Designing a minibinder against an SseB domain protein

The target is the SseB protein N-terminal domain-containing protein from Ponticaulis.

Target sequence: MEQLVSVFIPQNQLETDLQAAQADPENFGAFLKKFLLAEVYVPSVTDVEKDPESFRPVLYDKKGEPLMIVFTSKDRAKAVAHIGQFGMPLRVATLVKRMPPGTGLFVNPGESVSFNMSAEGLRRLGQGFY

Starting binder: MRRIPTDIEEFRRLLASGDAKERLLIIAIGFLNGIISEEEAREELRKQGSLEELEREGKSPEDFARYVALALAR

Computed backbone of the complex, before any changes:
Amino acid sequence: MEQLVSVFIPQNQLETDLQAAQADPENFGAFLKKFLLAEVYVPSVTDVEKDPESFRPVLYDKKGEPLMIVFTSKDRAKAVAHIGQFGMPLRVATLVKRMPPGTGLFVNPGESVSFNMSAEGLRRLGQGFY
Amino acid sequence: MRRIPTDIEEFRRLLASGDAKERLLIIAIGFLNGIISEEEAREELRKQGSLEELEREGKSPEDFARYVALALAR
Repeated sequence: MEQLVSVFIPQNQLETDLQAAQADPENFGAFLKKFLLAEVYVPSVTDVEKDPESFRPVLYDKKGEPLMIVFTSKDRAKAVAHIGQFGMPLRVATLVKRMPPGTGLFVNPGESVSFNMSAEGLRRLGQGFY
Repeated sequence: MRRIPTDIEEFRRLLASGDAKERLLIIAIGFLNGIISEEEAREELRKQGSLEELEREGKSPEDFARYVALALAR
């Protein structure tokens, strides 16, 4: 399996900040602060344009822990298009407040610049950075 | 090469290879991201010699992680 030539080219500031944070842990706090204020694309199994109340996120099972899949740009969501054909942009702070208990996040699955956080991590993030 | 942990294997690798400052950052990031538990964070801070100072101040690993994250942000 060839992943060696996959180059992540940032398309927005959030992606630039995540890439910087992955390269140097001293940048991680600045990234997290901006992440709460950022908008991410959230794939949905259901057609949220016809019925926003029907929103059903694409979940990844990490050893029994459900993680909601989100992307730092819409184009990257093609990685799950086969099961999450629809989606919507959501502010991370809104998402964290409204996520089901016990669900974490998986940002940019399949990309070399990616990030995940458990449900407990998200709870800490929502409480901690103001 | 990624220098923040996204899972326990990365956490352990980064922790083993970092200098003293970086090890504290990795512990805080691992805790904030939910990679390690409060008990695991306490054990790692004890190994760094930091746990006793935090406990004297009445602070938990969660308070430490928030403090480090805020200091890095501002």

All structures and effects described here are computed predictions about the interface, not measurements.

With the starting binder as the parent, the design to beat, what happens on changing its loop residue arginine 2 to phenylalanine?

Result: The mutant is predicted to bind more weakly. Arg2 rests against target Gln22, but with the aromatic ring the binder has no reliable placement. The parent stays.

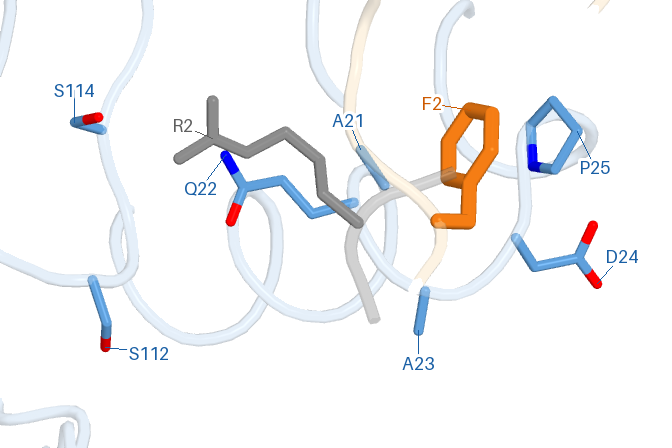
Arginine 2 to phenylalanine near target Gln22 and Pro25, with the old side chain gray, the new one orange and target residues blue. Here and below, any dashes link polar atoms that lie close in one sampled model; only those that persist from model to model count as bonds in the text.

What about arginine 2 to glutamate and arginine 3 to lysine in that loop, with leucine 25 to tyrosine in helix 2?

Result: The modelled interface deteriorates. The original residues together cover target Gln22, Ala23, Pro25 and Glu26. The mutant's position is uncertain, and no single substitution can be blamed.

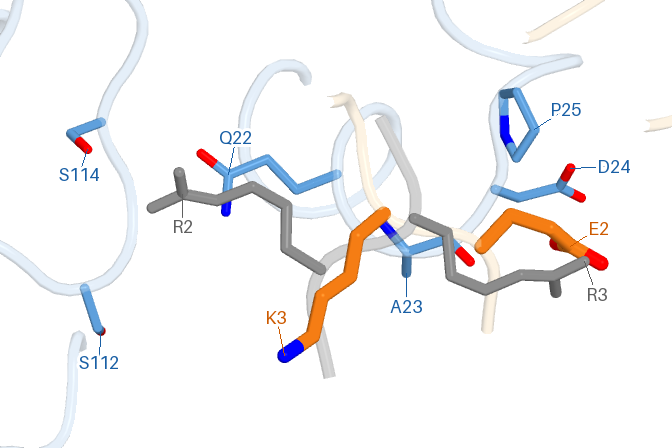
Arginine 2 to glutamate and arginine 3 to lysine, overlaid on the parent's pose near target Gln22 and Pro25.

How does arginine 3 to leucine fare?

Result: This mutant is less likely to bind, by the model. Arg3 touches target Ala23 and Pro25 and shares a backbone hydrogen bond with target Gln22. Leucine could in principle keep that bond, yet no dependable complex emerges.

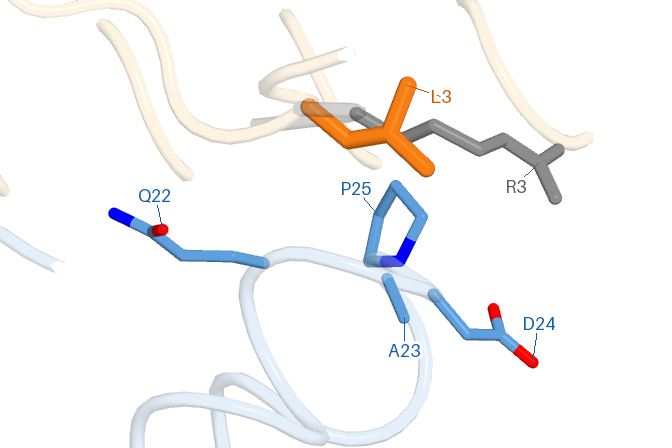
Arginine 3 to leucine beside target Gln22, Ala23 and Pro25.

In helix 2, what does asparagine 33 to histidine do?

Result: It is predicted to diminish binding. Asn33 bonds to target Ser118, backbone to backbone. A polar ring may fit poorly here, though the mutant's contacts are too uncertain to tell.

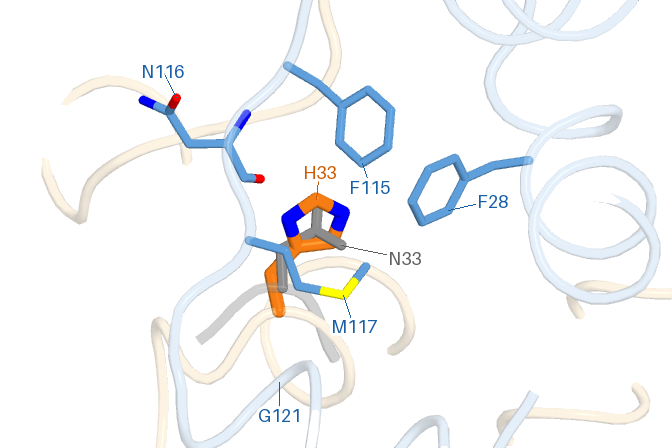
Asparagine 33 to histidine near target Phe28 and Met117.

Back in the loop, what comes of arginine 3 to isoleucine?

Result: A weaker binder is expected. Like leucine, isoleucine leaves the pose unresolved, suggesting that a branched hydrocarbon cannot stand in for arginine beside target Ala23 and Pro25.

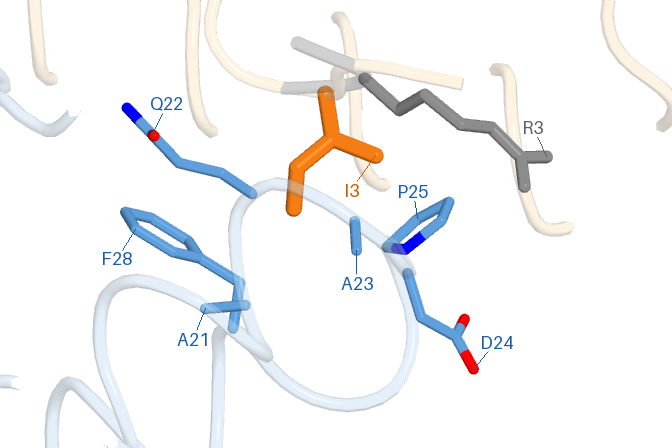
Arginine 3 to isoleucine beside target Gln22, Ala23 and Pro25.

What if isoleucine 29 to valine and leucine 32 to phenylalanine, in helix 2, accompany glutamate 62 to aspartate in a loop?

Result: Predicted binding weakens, with no clear pose. Binder Ile29 sits against target Pro25 and Phe28, while the other two only graze the target. Shortening Ile29 may cost packing, but its effect is not isolated.

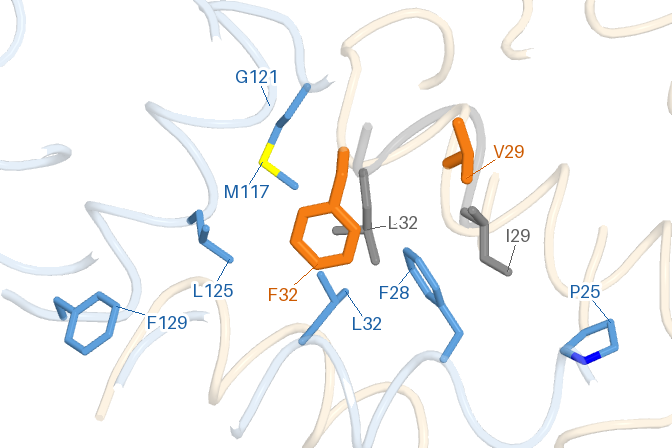
Leucine 32 to phenylalanine and isoleucine 29 to valine near target Pro25, Phe28 and Leu125.

Does leucine 70 to glutamine, in helix 5, make a difference?

Result: The model makes binding less likely. Leu70 has no consistent target contact and the mutant cannot be placed reliably, so contacts do not explain this.

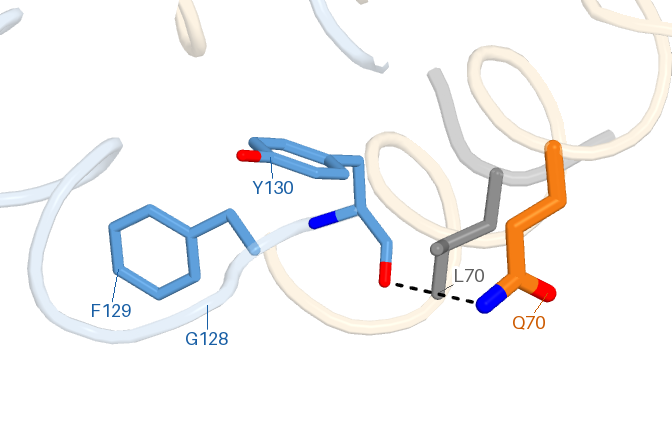
Leucine 70 to glutamine near target Gly128, Phe129 and Tyr130.

And isoleucine 36 to glutamate, in the loop after helix 2?

Result: This is predicted to diminish binding. Ile36 only brushes target Arg124. Glutamate might seem a natural partner for that arginine, but no trustworthy pose supports a salt bridge. The starting binder remains the parent.

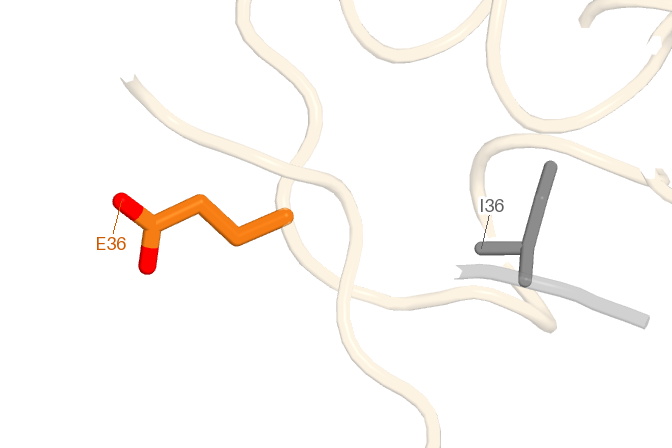
Isoleucine 36 to glutamate, overlaid on the parent's pose, with no target residue close enough to draw.

What follows from asparagine 33 to isoleucine, in helix 2?

Result: The mutant is predicted to bind more tightly and becomes the parent. Ile33 keeps the backbone bond to target Ser118 and adds packing against target Phe28 and Met117, while binder Gly34 gains a backbone bond to the same serine. This greasy patch plausibly prefers a hydrocarbon to polar asparagine or histidine.

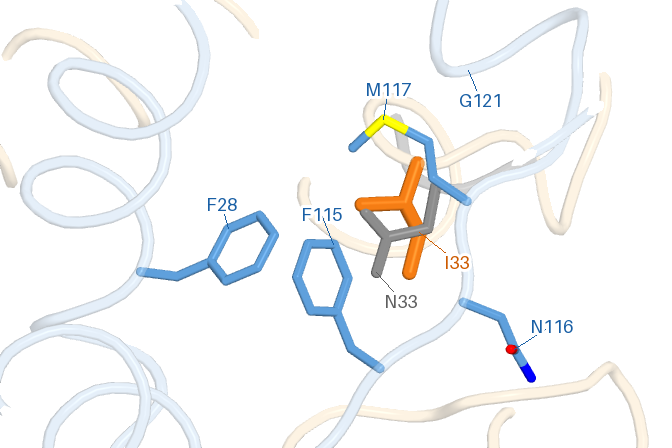
Asparagine 33 to isoleucine near target Phe28 and Met117.

How does this parent take isoleucine 36 to tryptophan in the loop, plus alanine 69 to serine and alanine 73 to glutamine in helix 5?

Result: The modelled interface deteriorates sharply. In the parent, the Ile36 backbone bonds to target Arg124, and Ala73 lies against target Gly29, which Ala69 skims. Larger side chains may crowd this close approach, but without a credible pose the cause stays open.

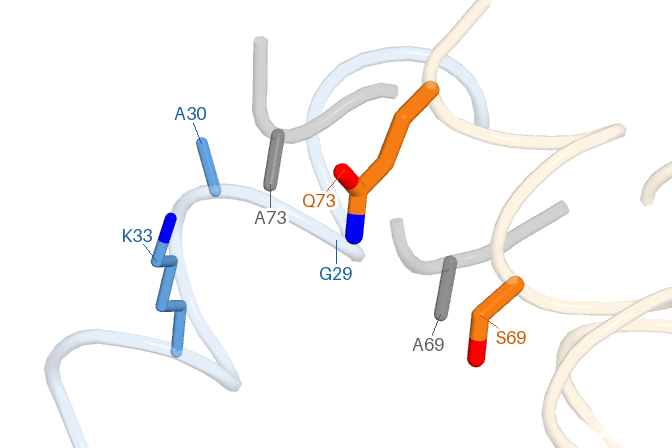
Alanine 73 to glutamine and alanine 69 to serine, overlaid on the parent's pose near target Gly29, Ala30 and Lys33.

What of lysine 21 to arginine and leucine 32 to phenylalanine in helix 2, with tyrosine 67 to leucine in helix 5?

Result: A stronger binder is expected, and all three substitutions carry forward. Where leucine made only glancing contact, binder Phe32 presses against target Leu32, Arg124 and Leu125, and its backbone bonds to that arginine. Arg21 preserves the salt bridge to target Glu26, and position 67 still lacks steady contact. The larger ring probably helps, although it also appeared in an earlier losing combination and is never tested alone. Elsewhere, binder Gly34 and Ile36 lose their backbone bonds, and Arg2 gains a hydrogen bond to target Ser112.

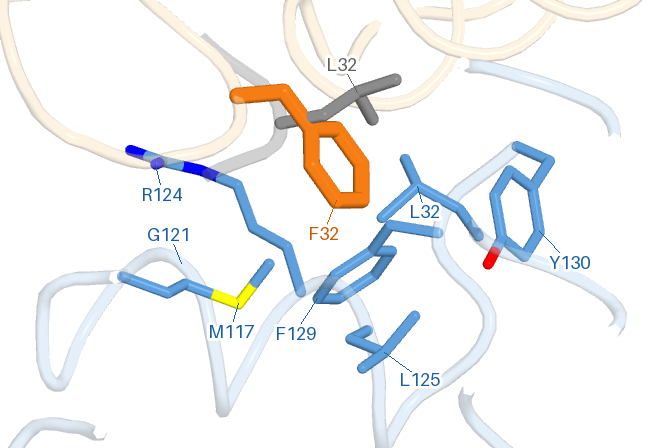
Leucine 32 to phenylalanine among target Leu32, Arg124 and Leu125.

On this parent, what does the loop substitution arginine 2 to phenylalanine do?

Result: It is predicted to boost binding greatly, and it is kept. Arginine's hydrogen bonds to target Ser112 and Ser114 give way to packing against target Gln22, Asp24 and Pro25, and proline is a common partner for aromatic rings. Binder Arg3 loses its hold, but Ile4 reaches target Phe115, Phe32 reaches target Gly128, and Ile36 regains its bond to target Arg124. The same substitution set the starting binder back, so its value apparently depends on the intervening changes.

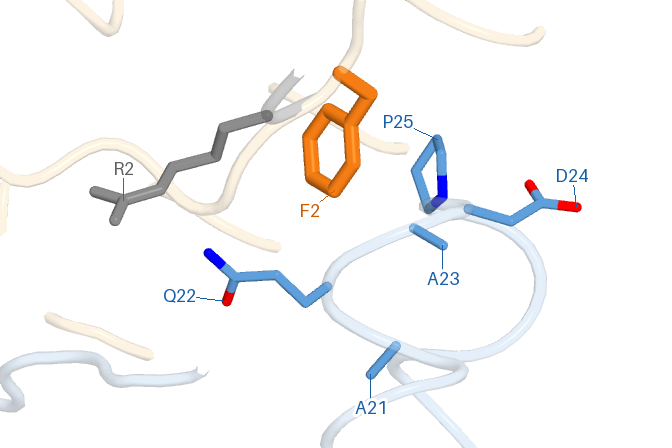
Arginine 2 to phenylalanine near target Gln22, Asp24 and Pro25, with the old binder overlaid on the new pose.

What happens with phenylalanine 32 to methionine and isoleucine 33 to threonine in helix 2, plus leucine 72 to methionine in helix 5?

Result: The mutant is predicted to bind far more weakly. Position 32 loses target Leu125 and Gly128, position 33 loses target Met117, and position 72 loses target Phe129. The backbone bond to target Ser118 survives, pointing to thinner hydrophobic packing as the likely shared cause.

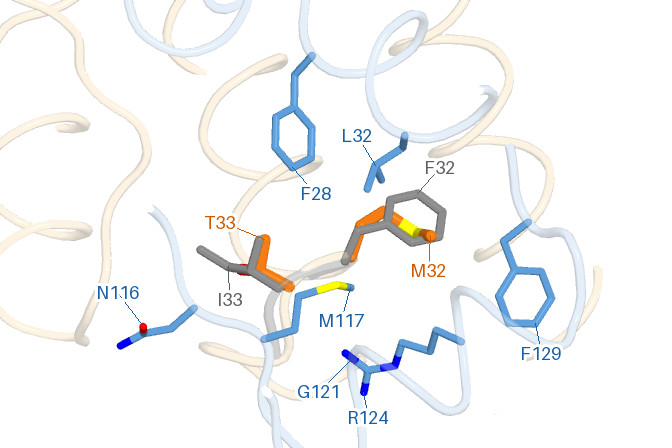
Phenylalanine 32 to methionine and isoleucine 33 to threonine near target Phe28, Met117 and Phe129.

How about arginine 3 to valine in the loop, glutamate 22 to glutamine in helix 2 and glutamate 38 to leucine in helix 3?

Result: Binding is much less likely, by the model. All three positions hardly meet the target before or after, so their own contacts offer no explanation. The effect may be indirect, since binder Phe32 and Ala69 lose target Gly128, and Ala65 loses target Gln127.

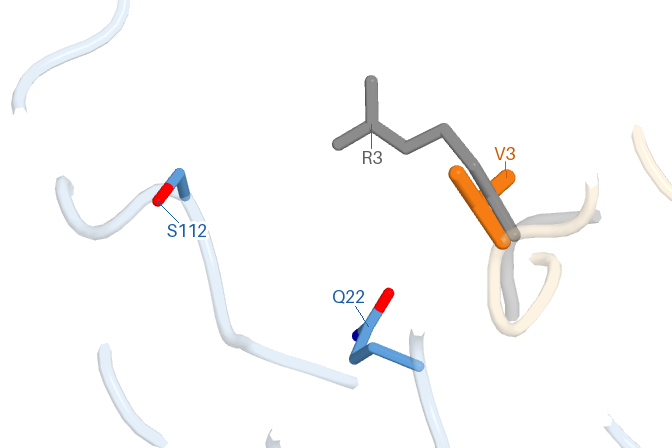
Arginine 3 to valine near target Gln22 and Ser112.

What is the effect of isoleucine 4 to histidine in the loop, leucine 25 to threonine in helix 2 and alanine 69 to lysine in helix 5?

Result: A much weaker binder is expected, with no settled pose. In the parent, Ile4 meets target Gln22, Phe28 and Phe115, Leu25 meets target Pro25 and Glu26, and Ala69 meets target Gly128 and Phe129. Polar or charged replacements probably suit these largely nonpolar contacts poorly, though their separate effects are unknown.

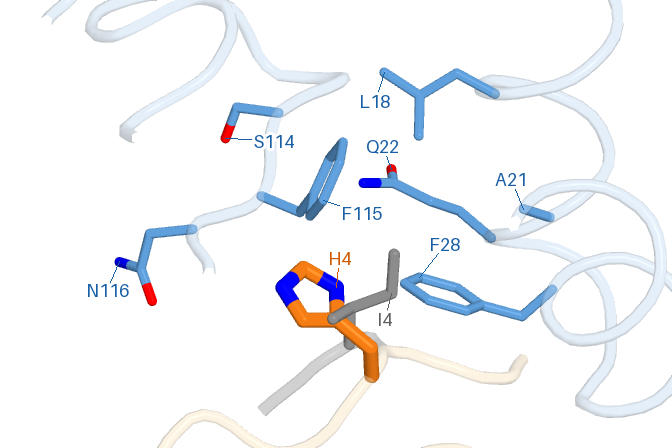
Isoleucine 4 to histidine near target Gln22, Phe28 and Phe115.

What does leucine 25 to valine do by itself in helix 2?

Result: Predicted binding is about the same, and the parent stays. Valine keeps target Pro25 but gives up target Glu26, while binder Phe2 and Leu72 shed some packing. A shorter hydrophobic side chain seems sufficient here.

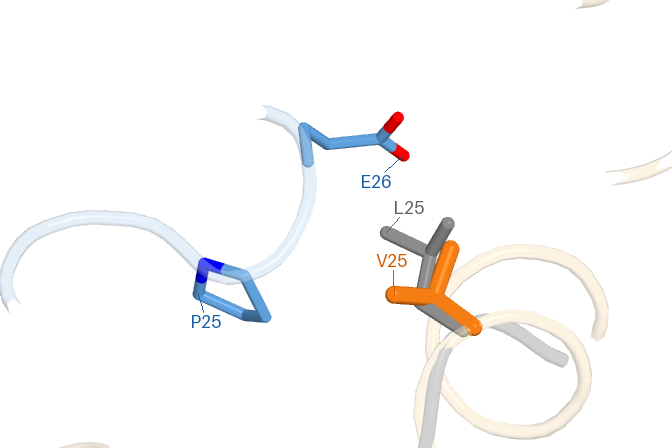
Leucine 25 to valine beside target Pro25 and Glu26.

And isoleucine 29 to alanine, one turn along the helix?

Result: The modelled interface deteriorates markedly. Alanine still touches target Phe28 but no longer reaches target Pro25. Binder Phe32 also loses target Gly128, and Leu72 loses target Gly29 and Phe129. Isoleucine's bulk may seat the surrounding interface, consistent with the earlier setback involving valine here.

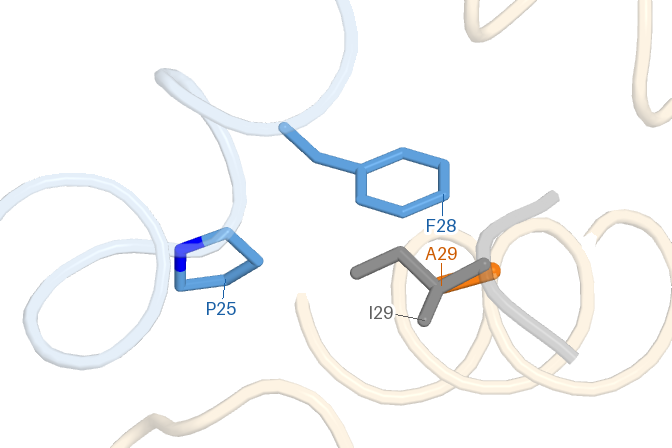
Isoleucine 29 to alanine beside target Pro25 and Phe28.

The best design overall carries Phe2, Arg21, Phe32, Ile33 and Leu67, and is predicted to bind far more tightly than the starting binder.

Final binder: MFRIPTDIEEFRRLLASGDARERLLIIAIGFFIGIISEEEAREELRKQGSLEELEREGKSPEDFARLVALALAR

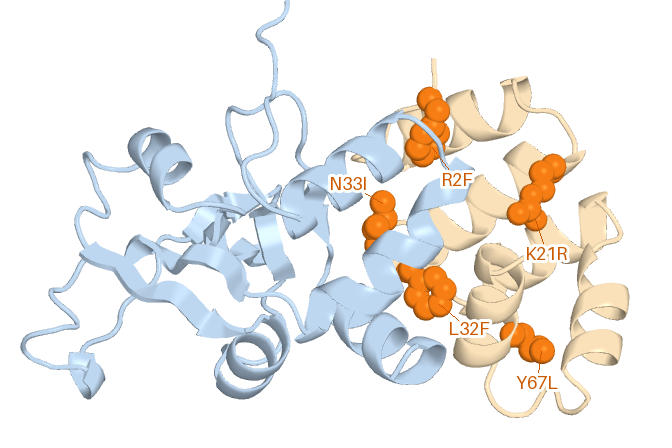
The final complex, with the target pale blue, the binder pale orange and side chains that differ from the start as orange spheres.

What does this target want from a binder? The predictions favor substantial hydrophobic side chains on helix 2: Ile29 across target Pro25 and Phe28, Ile33 against target Phe28 and Met117, and aromatic Phe32 against target Leu32, Leu125 and Phe129. Binder position 25 accepts leucine or valine. In the opening loop, they favor nonpolar Ile4 and, once the other substitutions are present, Phe2 against target Pro25. On helix 5, small Ala65 and Ala69 fit against target residues 127 to 129, with Leu72 reaching target Phe28 and Phe129. Around this core lie a salt bridge from Arg21 to target Glu26 and hydrogen bonds from the binder's backbone to target Lys62, Ser118 and Arg124.

The predictions argue against shrinking binder position 29, putting polar side chains into the hydrophobic contacts, and assuming that a residue with little target contact is free to change.